# Minibinder variants against a methyltransferase type 11 protein

The target was a bacterial methyltransferase type 11 domain-containing protein.

Target sequence: MTKVDHTKLKATPEQEDFHHKYTEEGSGLVGSKLLDGYFKAVKSLVDEANLKKGKALEIGCGAGFSTKRLNKMLPSGVELEASEYVEQLLPDARKLNPGMKITAESVYELKREDKSLDLVFLLEVLEHLDYPDTALKEISRAVKPGGYLILGVPREPLWRTLNMARLKYVRNLGNTTGHLNHWSKRSLVKHVSENFHEVIEVRSPLPWTLVLARKPIDHE

Starting binder: GKPPEVPKEFEEQFAAFLEKMGFSGNLDEAVEKLAAELAKEDHPAVAVFVKLMKEFAKEAKEDGDDPLEMIHFFAMLSIRKKNEIAVAQ

A model of the two together, with the target as the first chain:
């Protein structure tokens, strides 16, 4: 796997420009209800994976709001850790999630051993990545045989349509700042299947797509 | 903090809009009705919005999405677009 030159990434802290992932201040009434639907769908995928014990990692936790929700929904036998590339967000994430291991990590070079994770969450990250295929392959390395990936992104072109209805980002035809990749329901399933492993479940909490994918068990 | 509730005025506007439009449950028919309703605004931003709506409707059909759910979502977006145009004027 070719190492990614982090000095040439388009998605930098200045370009992502400080929209804390799922901040309370960034949620309107409609946004709050949509987020509840989103995490209800995440919960349904967690239940489908049916993991009783093990290690889970949320990659790209932002300020830790999603992490707090994920920790509450996981069974007590599942230990959740989190990582975030933007180091300036780590103090906020740790404050909101006291006692949790939260580390500075690149999705392109996880500080995890091969086949060490039972479950990975990649929520609202893939659309921001310069190399989404490389990130998915790195996640595949770190996930155990039989382990899972739960991944969510805005569903396009629906997301742009919502922005245009709100007169947001009109100069860019509704494209949110920092979105480098755009995924329809079908194109997301194809991309995850090609770069990670088979997608076994899909949820469509509008205006997002969520998938559950599973790394095959080693049968040799 | 506690999330704010959807304003009563919008919920009433949405219910009235759905009644006015009388959608049959067919997504293609609903999209054409919404496009015709939005065209009454005679506003340049409507064309881009309608184009995106039609693109997604085609994808939603191919993906087997629930047509009623899609109709309601598009109706909500159309009301937001109408309201944004009215405020700008």
């Amino acid at each position: 796997m070719t190492k990614v030159d982090h000095t040439k990434l388009k998605a930098t802290p200045e370009q992502e420009d400080f929209h804390h992932k799922y901040t309370e201040e960034g949620s309107g009434l409609v946004g709050s209800k949509l987020l509840d639907g989103y995490f209800k769908a995440v919960k349904s995928l967690v239940d489908e994976a049916n993991l009783k014990k093990g290690k889970a990692l949320e990659i790209g936790c932002g300020a830790g709001f999603s992490t707090k929700r994920l920790n509450k929904m996981l069974p007590s036998g599942v230990e959740l850790e989190a990582s975030e590339y933007v180091e300036q967000l780590l103090p906020d994430a740790r404050k909101l999630n006291p006692g949790m291991k939260i580390t500075a990590e690149s999705v392109y070079e996880l500080k995890r051993e091969d086949k060490s994770l039972d479950l990975v969450f990649l929520l609202e990250v893939l659309e921001h990545l310069d190399y989404p295929d490389t990130a998915l392959k790195e996640i595949s390395r770190a996930v155990k045989p039989g382990g899972y990936l739960i991944l969510g992104v805005p569903r396009e072109p629906l997301w742009r349509t919502l922005n245009m209805a709100r007169l947001k980002y009109v100069r860019n035809l509704g494209n949110t700042t920092g979105h480098l990749n755009h995924w329809s329901k079908r194109s997301l399933v194809k991309h995850v299947s090609e770069n990670f492993h088979e997608v076994i479940e899909v949820r469509s909490p509008l205006p997002w797509t969520l998938v559950l994918a599973r790394k095959p068990i080693d049968h040799e | 903090g506690k999330p704010p509730e959807v304003p009563k005025e919008f919920e009433e506007q949405f219910a009235a809009f759905l009644e006015k439009m009388g959608f049959s449950g067919n997504l293609d028919e609903a999209v054409e009705k919404l496009a015709a309703e939005l065209a009454k605004e005679d506003h340049p931003a409507v064309a881009v919005f309608v184009k995106l709506m039609k693109e997604f409707a085609k994808e939603a059909k191919e993906d087997g999405d629930d047509p009623l759910e899609m109709i309601h979502f598009f109706a909500m977006l159309s009301i937001r677009k109408k309201n944004e145009i009215a405020v700008a004027q």

All structures and outcomes here were predicted computationally, and none was tested experimentally.

## Round 1: E59S and E69V

The binder's Glu59, in helix 3, rested against target Ser184, while Glu69, in helix 4, grazed target Leu206. Carrying E59S and E69V, the binder formed a weaker predicted interaction than the starting design, which remained the working design. The variant could not be placed reliably on the target, so contacts offered no explanation.

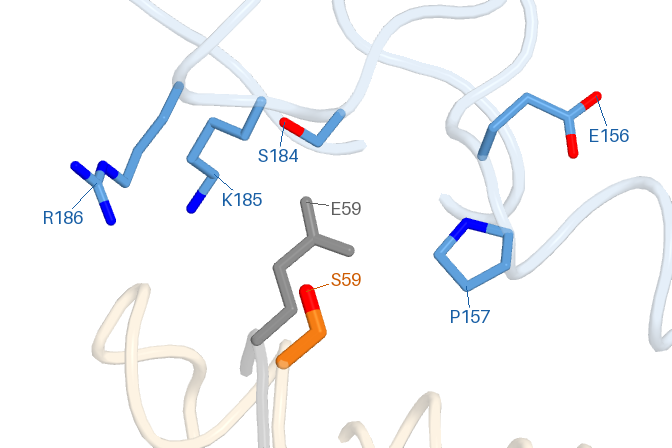
E59S near target Glu156, Pro157, Ser184, Lys185 and Arg186, with the old side chain gray, the new one orange and target residues blue. Each close-up shows one of several predicted models, with close polar atoms joined by dashes; the text counts only contacts that most of the models share.

## Round 2: P4E and E84K

Pro4, in a binder loop, had no lasting contact, and Glu84, in helix 4, lay against target Leu167. For predicted binding, P4E with E84K was neutral, and neither was kept. Glu4 found no partner, and Lys84 still met Leu167, probably through the hydrocarbon stretch that lysine and glutamate share.

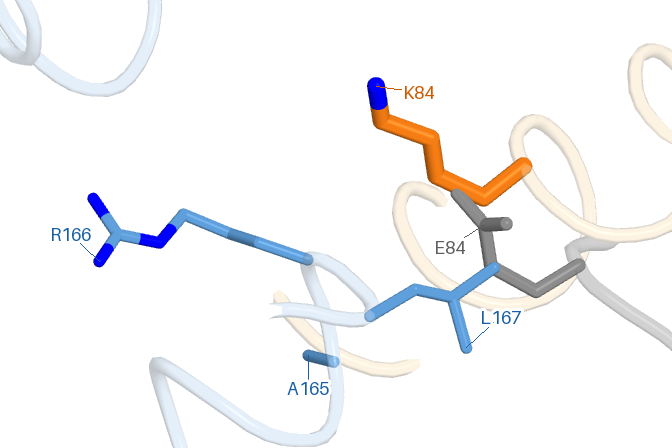
E84K beside target Ala165, Arg166 and Leu167.

## Round 3: F56S and R80L

Phe56, in binder helix 3, leaned on target Arg155, Pro157 and Leu158. Arg80, in helix 4, pressed against target Arg166, bringing like charges together. Due to F56S and R80L, the modelled interaction was greatly reinforced, and this variant became the working design.

Ser56 sat against target Leu158 and hydrogen-bonded to its backbone and to target Thr161. Leu80 reached target Val30, and the binder's Glu84 gained contact with Arg166. Both the new hydrogen bonds and relief of charge repulsion may have helped, but their effects were not separated.

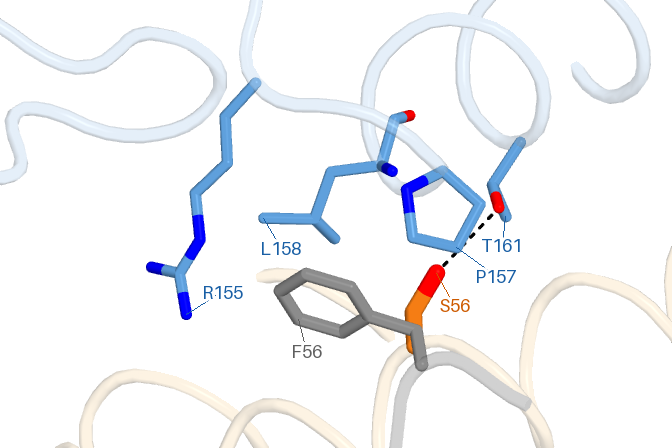
F56S among target Arg155, Pro157, Leu158 and Thr161.

## Round 4: M53T and A60D

In binder helix 3, Met53 only brushed target Thr161, and Ala60 just reached target Arg155. With M53T and A60D, predicted binding was far weaker than that of the working design, and both were dropped. No dependable bound arrangement emerged to explain this. Threonine and aspartate suit helices less well than the residues they replaced, so helix 3 may have suffered.

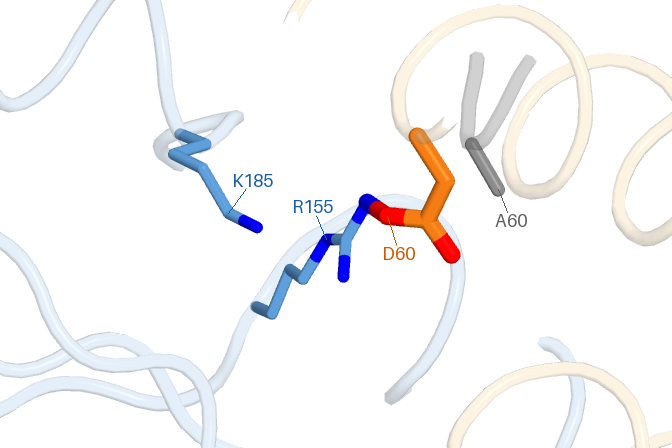
A60D near target Arg155 and Lys185.

## Round 5: E5L and K81L

The binder's loop residue Glu5 skimmed target Leu29. Lys81, in helix 4, touched target Ala165 and hydrogen-bonded to the backbone of target Met164. For predicted binding, E5L with K81L was highly beneficial, and both entered the working design.

Leu5 settled against target Ser32. Leu81 contacted target Ala165 and Leu167, with a hydrogen bond between its backbone and that of Ala165. Binder Leu52 and Met76 lost contact with target Met164 and Leu34, respectively. Removing a positive charge from a largely nonpolar patch next to target Arg166 plausibly outweighed those losses.

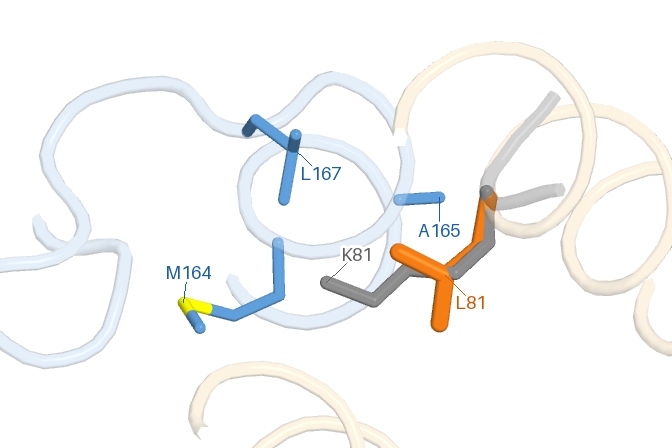
K81L beside target Met164, Ala165 and Leu167.

## Round 6: V6Y and M53Q

The binder's loop residue Val6 and helix 3 residue Met53 lightly touched target Leu29 and Thr161, respectively. V6Y and M53Q left the computed interaction essentially undisturbed and were not kept. Both contacts stayed marginal, suggesting that neither side chain contributed much to the interface.

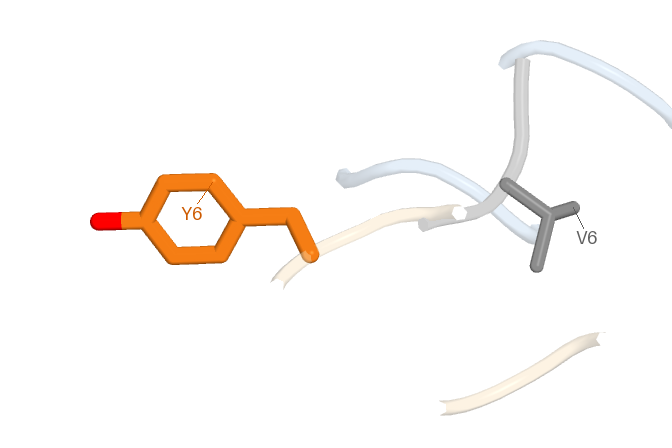
V6Y, with the old binder superimposed on the new pose and no target residue near enough to draw.

## Round 7: L80V and E84G

In the working design's helix 4, Leu80 now rested on target Ala165, and Glu84 on target Arg166 and Leu167. Carrying L80V and E84G, the binder roughly matched the working design in predicted binding and did not replace it. Val80 met target Val30 and Arg166, while Gly84 scarcely reached Leu167. A smaller nonpolar residue apparently sufficed at position 80, and the Glu84 side chain seemed dispensable.

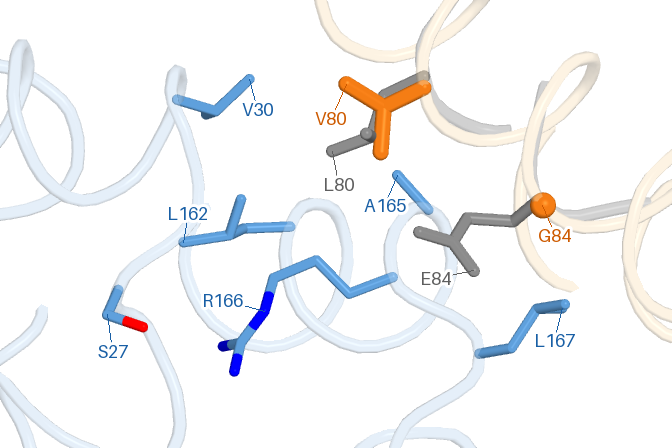
L80V and E84G with target Ser27, Val30, Leu162, Ala165, Arg166 and Leu167.

## Round 8: L52M and F73I

Leu52, in binder helix 3, lay on target Arg160 and Thr161, with a backbone hydrogen bond to the latter. Phe73, in helix 4, spanned target Leu34, Leu158, Leu206 and Pro207. For predicted binding, L52M with F73I was detrimental, and the working design stood.

Met52 held on to Thr161 but not Arg160, and Ile73 reached only Leu206. Binder Ser56 no longer nestled against Leu158, and binder Glu69 and Met70 left Leu206, although binder Glu59 gained target Pro157. Isoleucine was probably too small to cover the hydrophobic patch, but L52M may also have contributed.

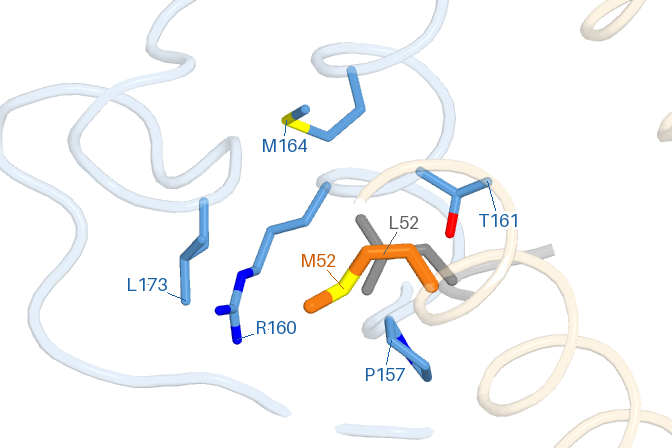
L52M among target Pro157, Arg160, Thr161, Met164 and Leu173.

## Round 9: L5E and I85L

The binder's loop residue Leu5 touched target Ser32, and Ile85, in helix 4, grazed target Leu167. Under L5E and I85L, the modelled interaction was about the same, and neither was retained. Glu5 had no stable contact, while Leu85 leaned on Leu167. Unless these effects cancelled, the gain in round 5 probably came mostly from K81L.

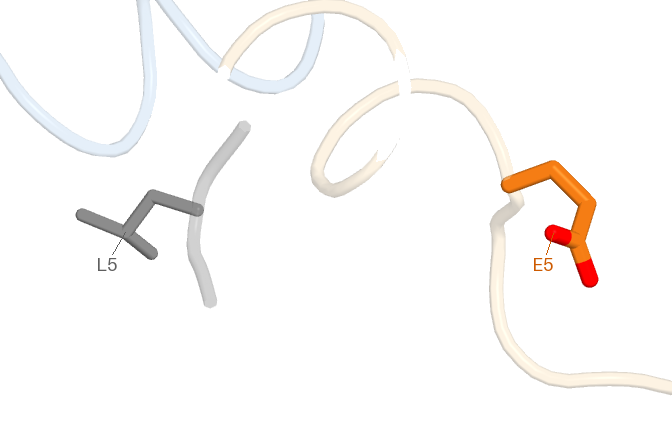
L5E, with the old binder overlaid on the new pose and no target residue within drawing range.

## Round 10: D65I and L81Y

Asp65, in a binder loop, formed salt bridges with target Arg155 and Lys185, and binder Leu81 lay on target Ala165 and Leu167. The binder carrying D65I and L81Y was predicted to bind about as well as the working design, which stayed in place.

Tyr81 preserved the leucine's contacts, including the backbone hydrogen bond. Ile65 only brushed target Arg155 and Ser204, and binder Glu62 and Asp63 lost their bonds to target Arg186. Binder Glu59 may have compensated by forming a salt bridge with Arg155 and a hydrogen bond to the Lys185 backbone.

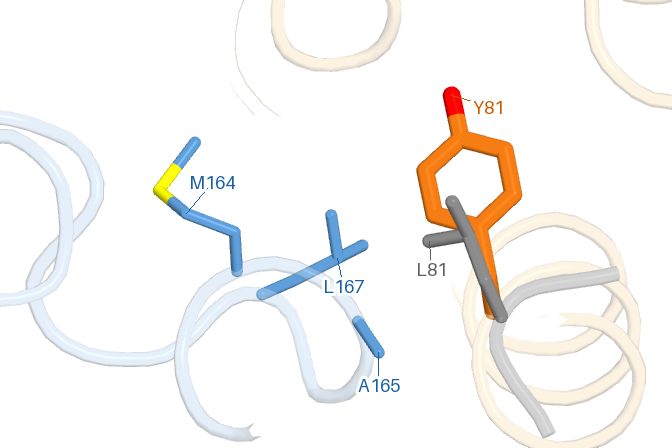
L81Y beside target Met164, Ala165 and Leu167.

## Round 11: L77W and L81K

In binder helix 4, Leu77 fitted against target Thr161, Leu162 and Ala165, and Leu81 against target Ala165 and Leu167. For predicted binding, L77W with L81K was severely detrimental, and both were discarded.

Trp77 gave up Thr161 and added target Val30 and Arg166. Lys81 lost Leu167 and bonded to the backbone of target Met164 instead of Ala165, while binder Leu52 regained Met164. The restored positive charge probably hurt, and tryptophan's bulk may have too.

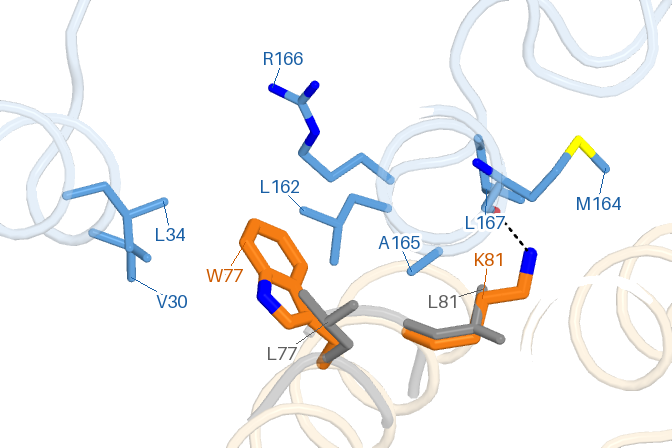
L77W and L81K with target Val30, Leu34, Leu162 and Met164 through Leu167.

## Round 12: F74Y and L81S

In binder helix 4, Phe74 contacted target Leu158, and Leu81 covered target Ala165 and Leu167. F74Y and L81S left predicted binding largely undisturbed and were not adopted.

Tyr74 stayed on Leu158. Ser81 still touched Ala165 but lost Leu167 and the backbone hydrogen bond. Elsewhere on the binder, Ser56 lost its hydrogen bonds, Phe49 left target Met164, and Ala45 gained target Val170. With serine tolerated too, avoiding lysine seemed to matter more at position 81 than size.

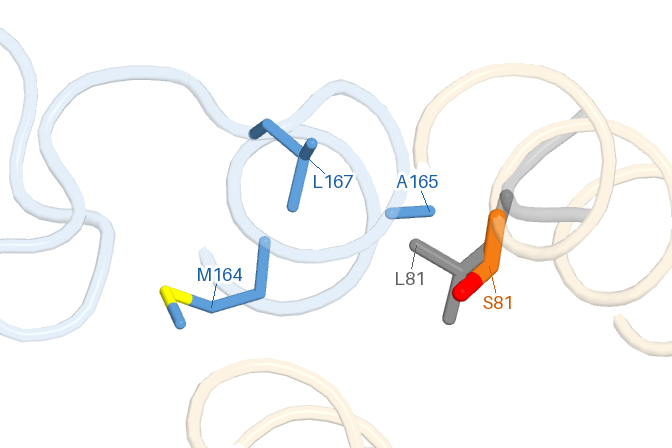
L81S beside target Met164, Ala165 and Leu167.

## Round 13: L80A and A88L

Leu80 sat on target Ala165, and Ala88, farther along binder helix 4, skimmed target Leu167. Carrying L80A and A88L, the binder formed a predicted interaction comparable to the working design's, and neither change was kept. Ala80 met target Leu29, Leu88 remained peripheral, and binder Glu62 gained a salt bridge with target Arg186. Size again appeared unimportant at position 80.

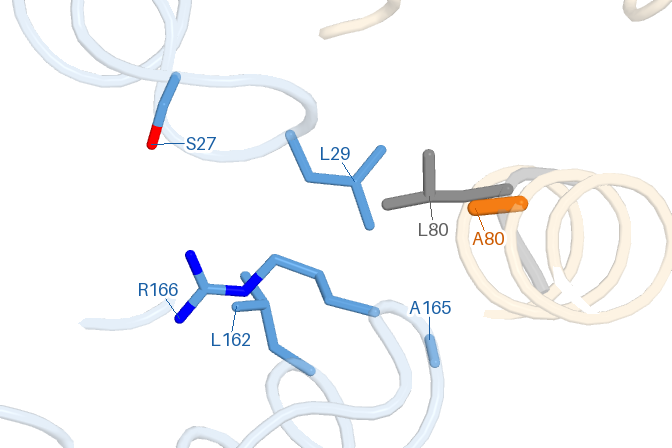
L80A with target Ser27, Leu29, Leu162, Ala165 and Arg166.

## Round 14: M70I and L77I

In binder helix 4, Met70 touched target Leu158 and Leu206, and Leu77 touched target Thr161, Leu162 and Ala165. For computed binding, M70I with L77I was neutral, leaving the working design unchanged. Ile70 lost Leu158 and Ile77 lost Ala165. New salt bridges, from binder Glu11 and Glu62 to target Lys33 and Arg186 respectively, may have offset the reduced packing.

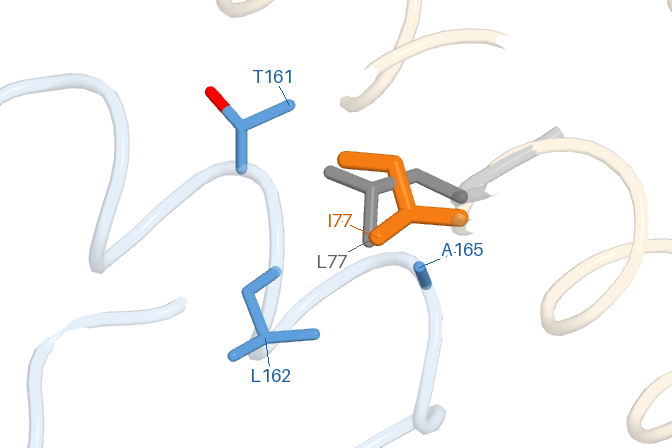
L77I beside target Thr161, Leu162 and Ala165.

## Round 15: F10N and E62Q

Phe10, in binder helix 1, rested on target Val30, and Glu62, in helix 3, made a backbone hydrogen bond to target Arg186. With F10N and E62Q, the predicted interaction held steady, and neither was carried forward. Asn10 had no persistent contact, suggesting that the ring was dispensable. Gln62 kept the bond, as expected for one made by the backbone.

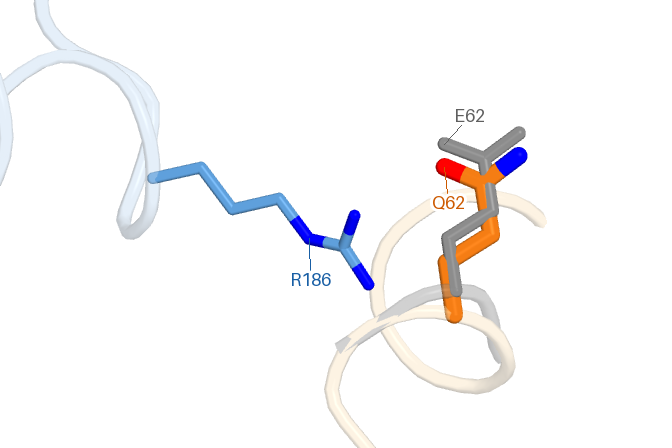
E62Q next to target Arg186.

## Round 16: L77H and E84Y

In binder helix 4, Leu77 lay against target Thr161, Leu162 and Ala165, and Glu84 against target Arg166 and Leu167. Carrying L77H and E84Y, the binder formed a far weaker modelled interaction than the working design, and both were dropped.

His77 lost Thr161, while Tyr84 kept the glutamate's partners. Position 84 had accepted lysine and glycine, making histidine the likelier cause. Like tryptophan, it placed a ring at position 77 and missed Thr161, which leucine and isoleucine both reached.

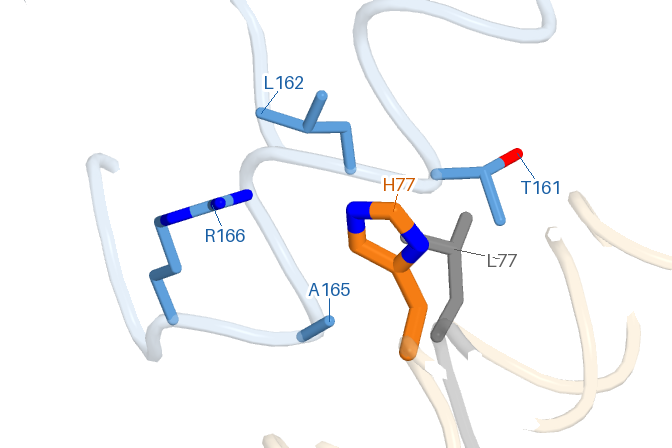
L77H with target Thr161, Leu162, Ala165 and Arg166.

## The resulting design and the target's preferences

The best design carried E5L, F56S, R80L and K81L, and was predicted to bind far more strongly than the start.

Final binder: GKPPLVPKEFEEQFAAFLEKMGFSGNLDEAVEKLAAELAKEDHPAVAVFVKLMKESAKEAKEDGDDPLEMIHFFAMLSILLKNEIAVAQ

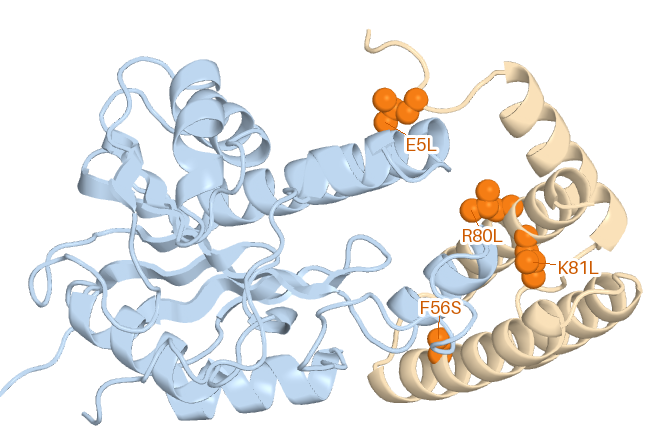
The final complex, with the target pale blue, the binder pale orange and side chains that differ from the start as orange spheres.

The predictions favored a mostly nonpolar face on binder helices 3 and 4, covering target Leu158 through Leu167 and target Leu206. At its center, they favored leucine or isoleucine at binder position 77, along with Leu52 and Phe73. The small, polar binder residue Ser56 suited the site, although its hydrogen bonds appeared dispensable. Near target Arg166, uncharged binder residues were preferred: leucine, valine or alanine at 80, and leucine, tyrosine or serine at 81. Acidic binder residues at 59, 62, 63 and 65 met target Arg155, Lys185 and Arg186 in several workable arrangements.

The predictions argued against lysine at binder position 81, tryptophan or histidine at 77, and Phe56 together with Arg80. They also disfavored M53T with A60D, L52M with F73I, and E59S with E69V. Because every change came in a pair, preferences for single residues remained inferences.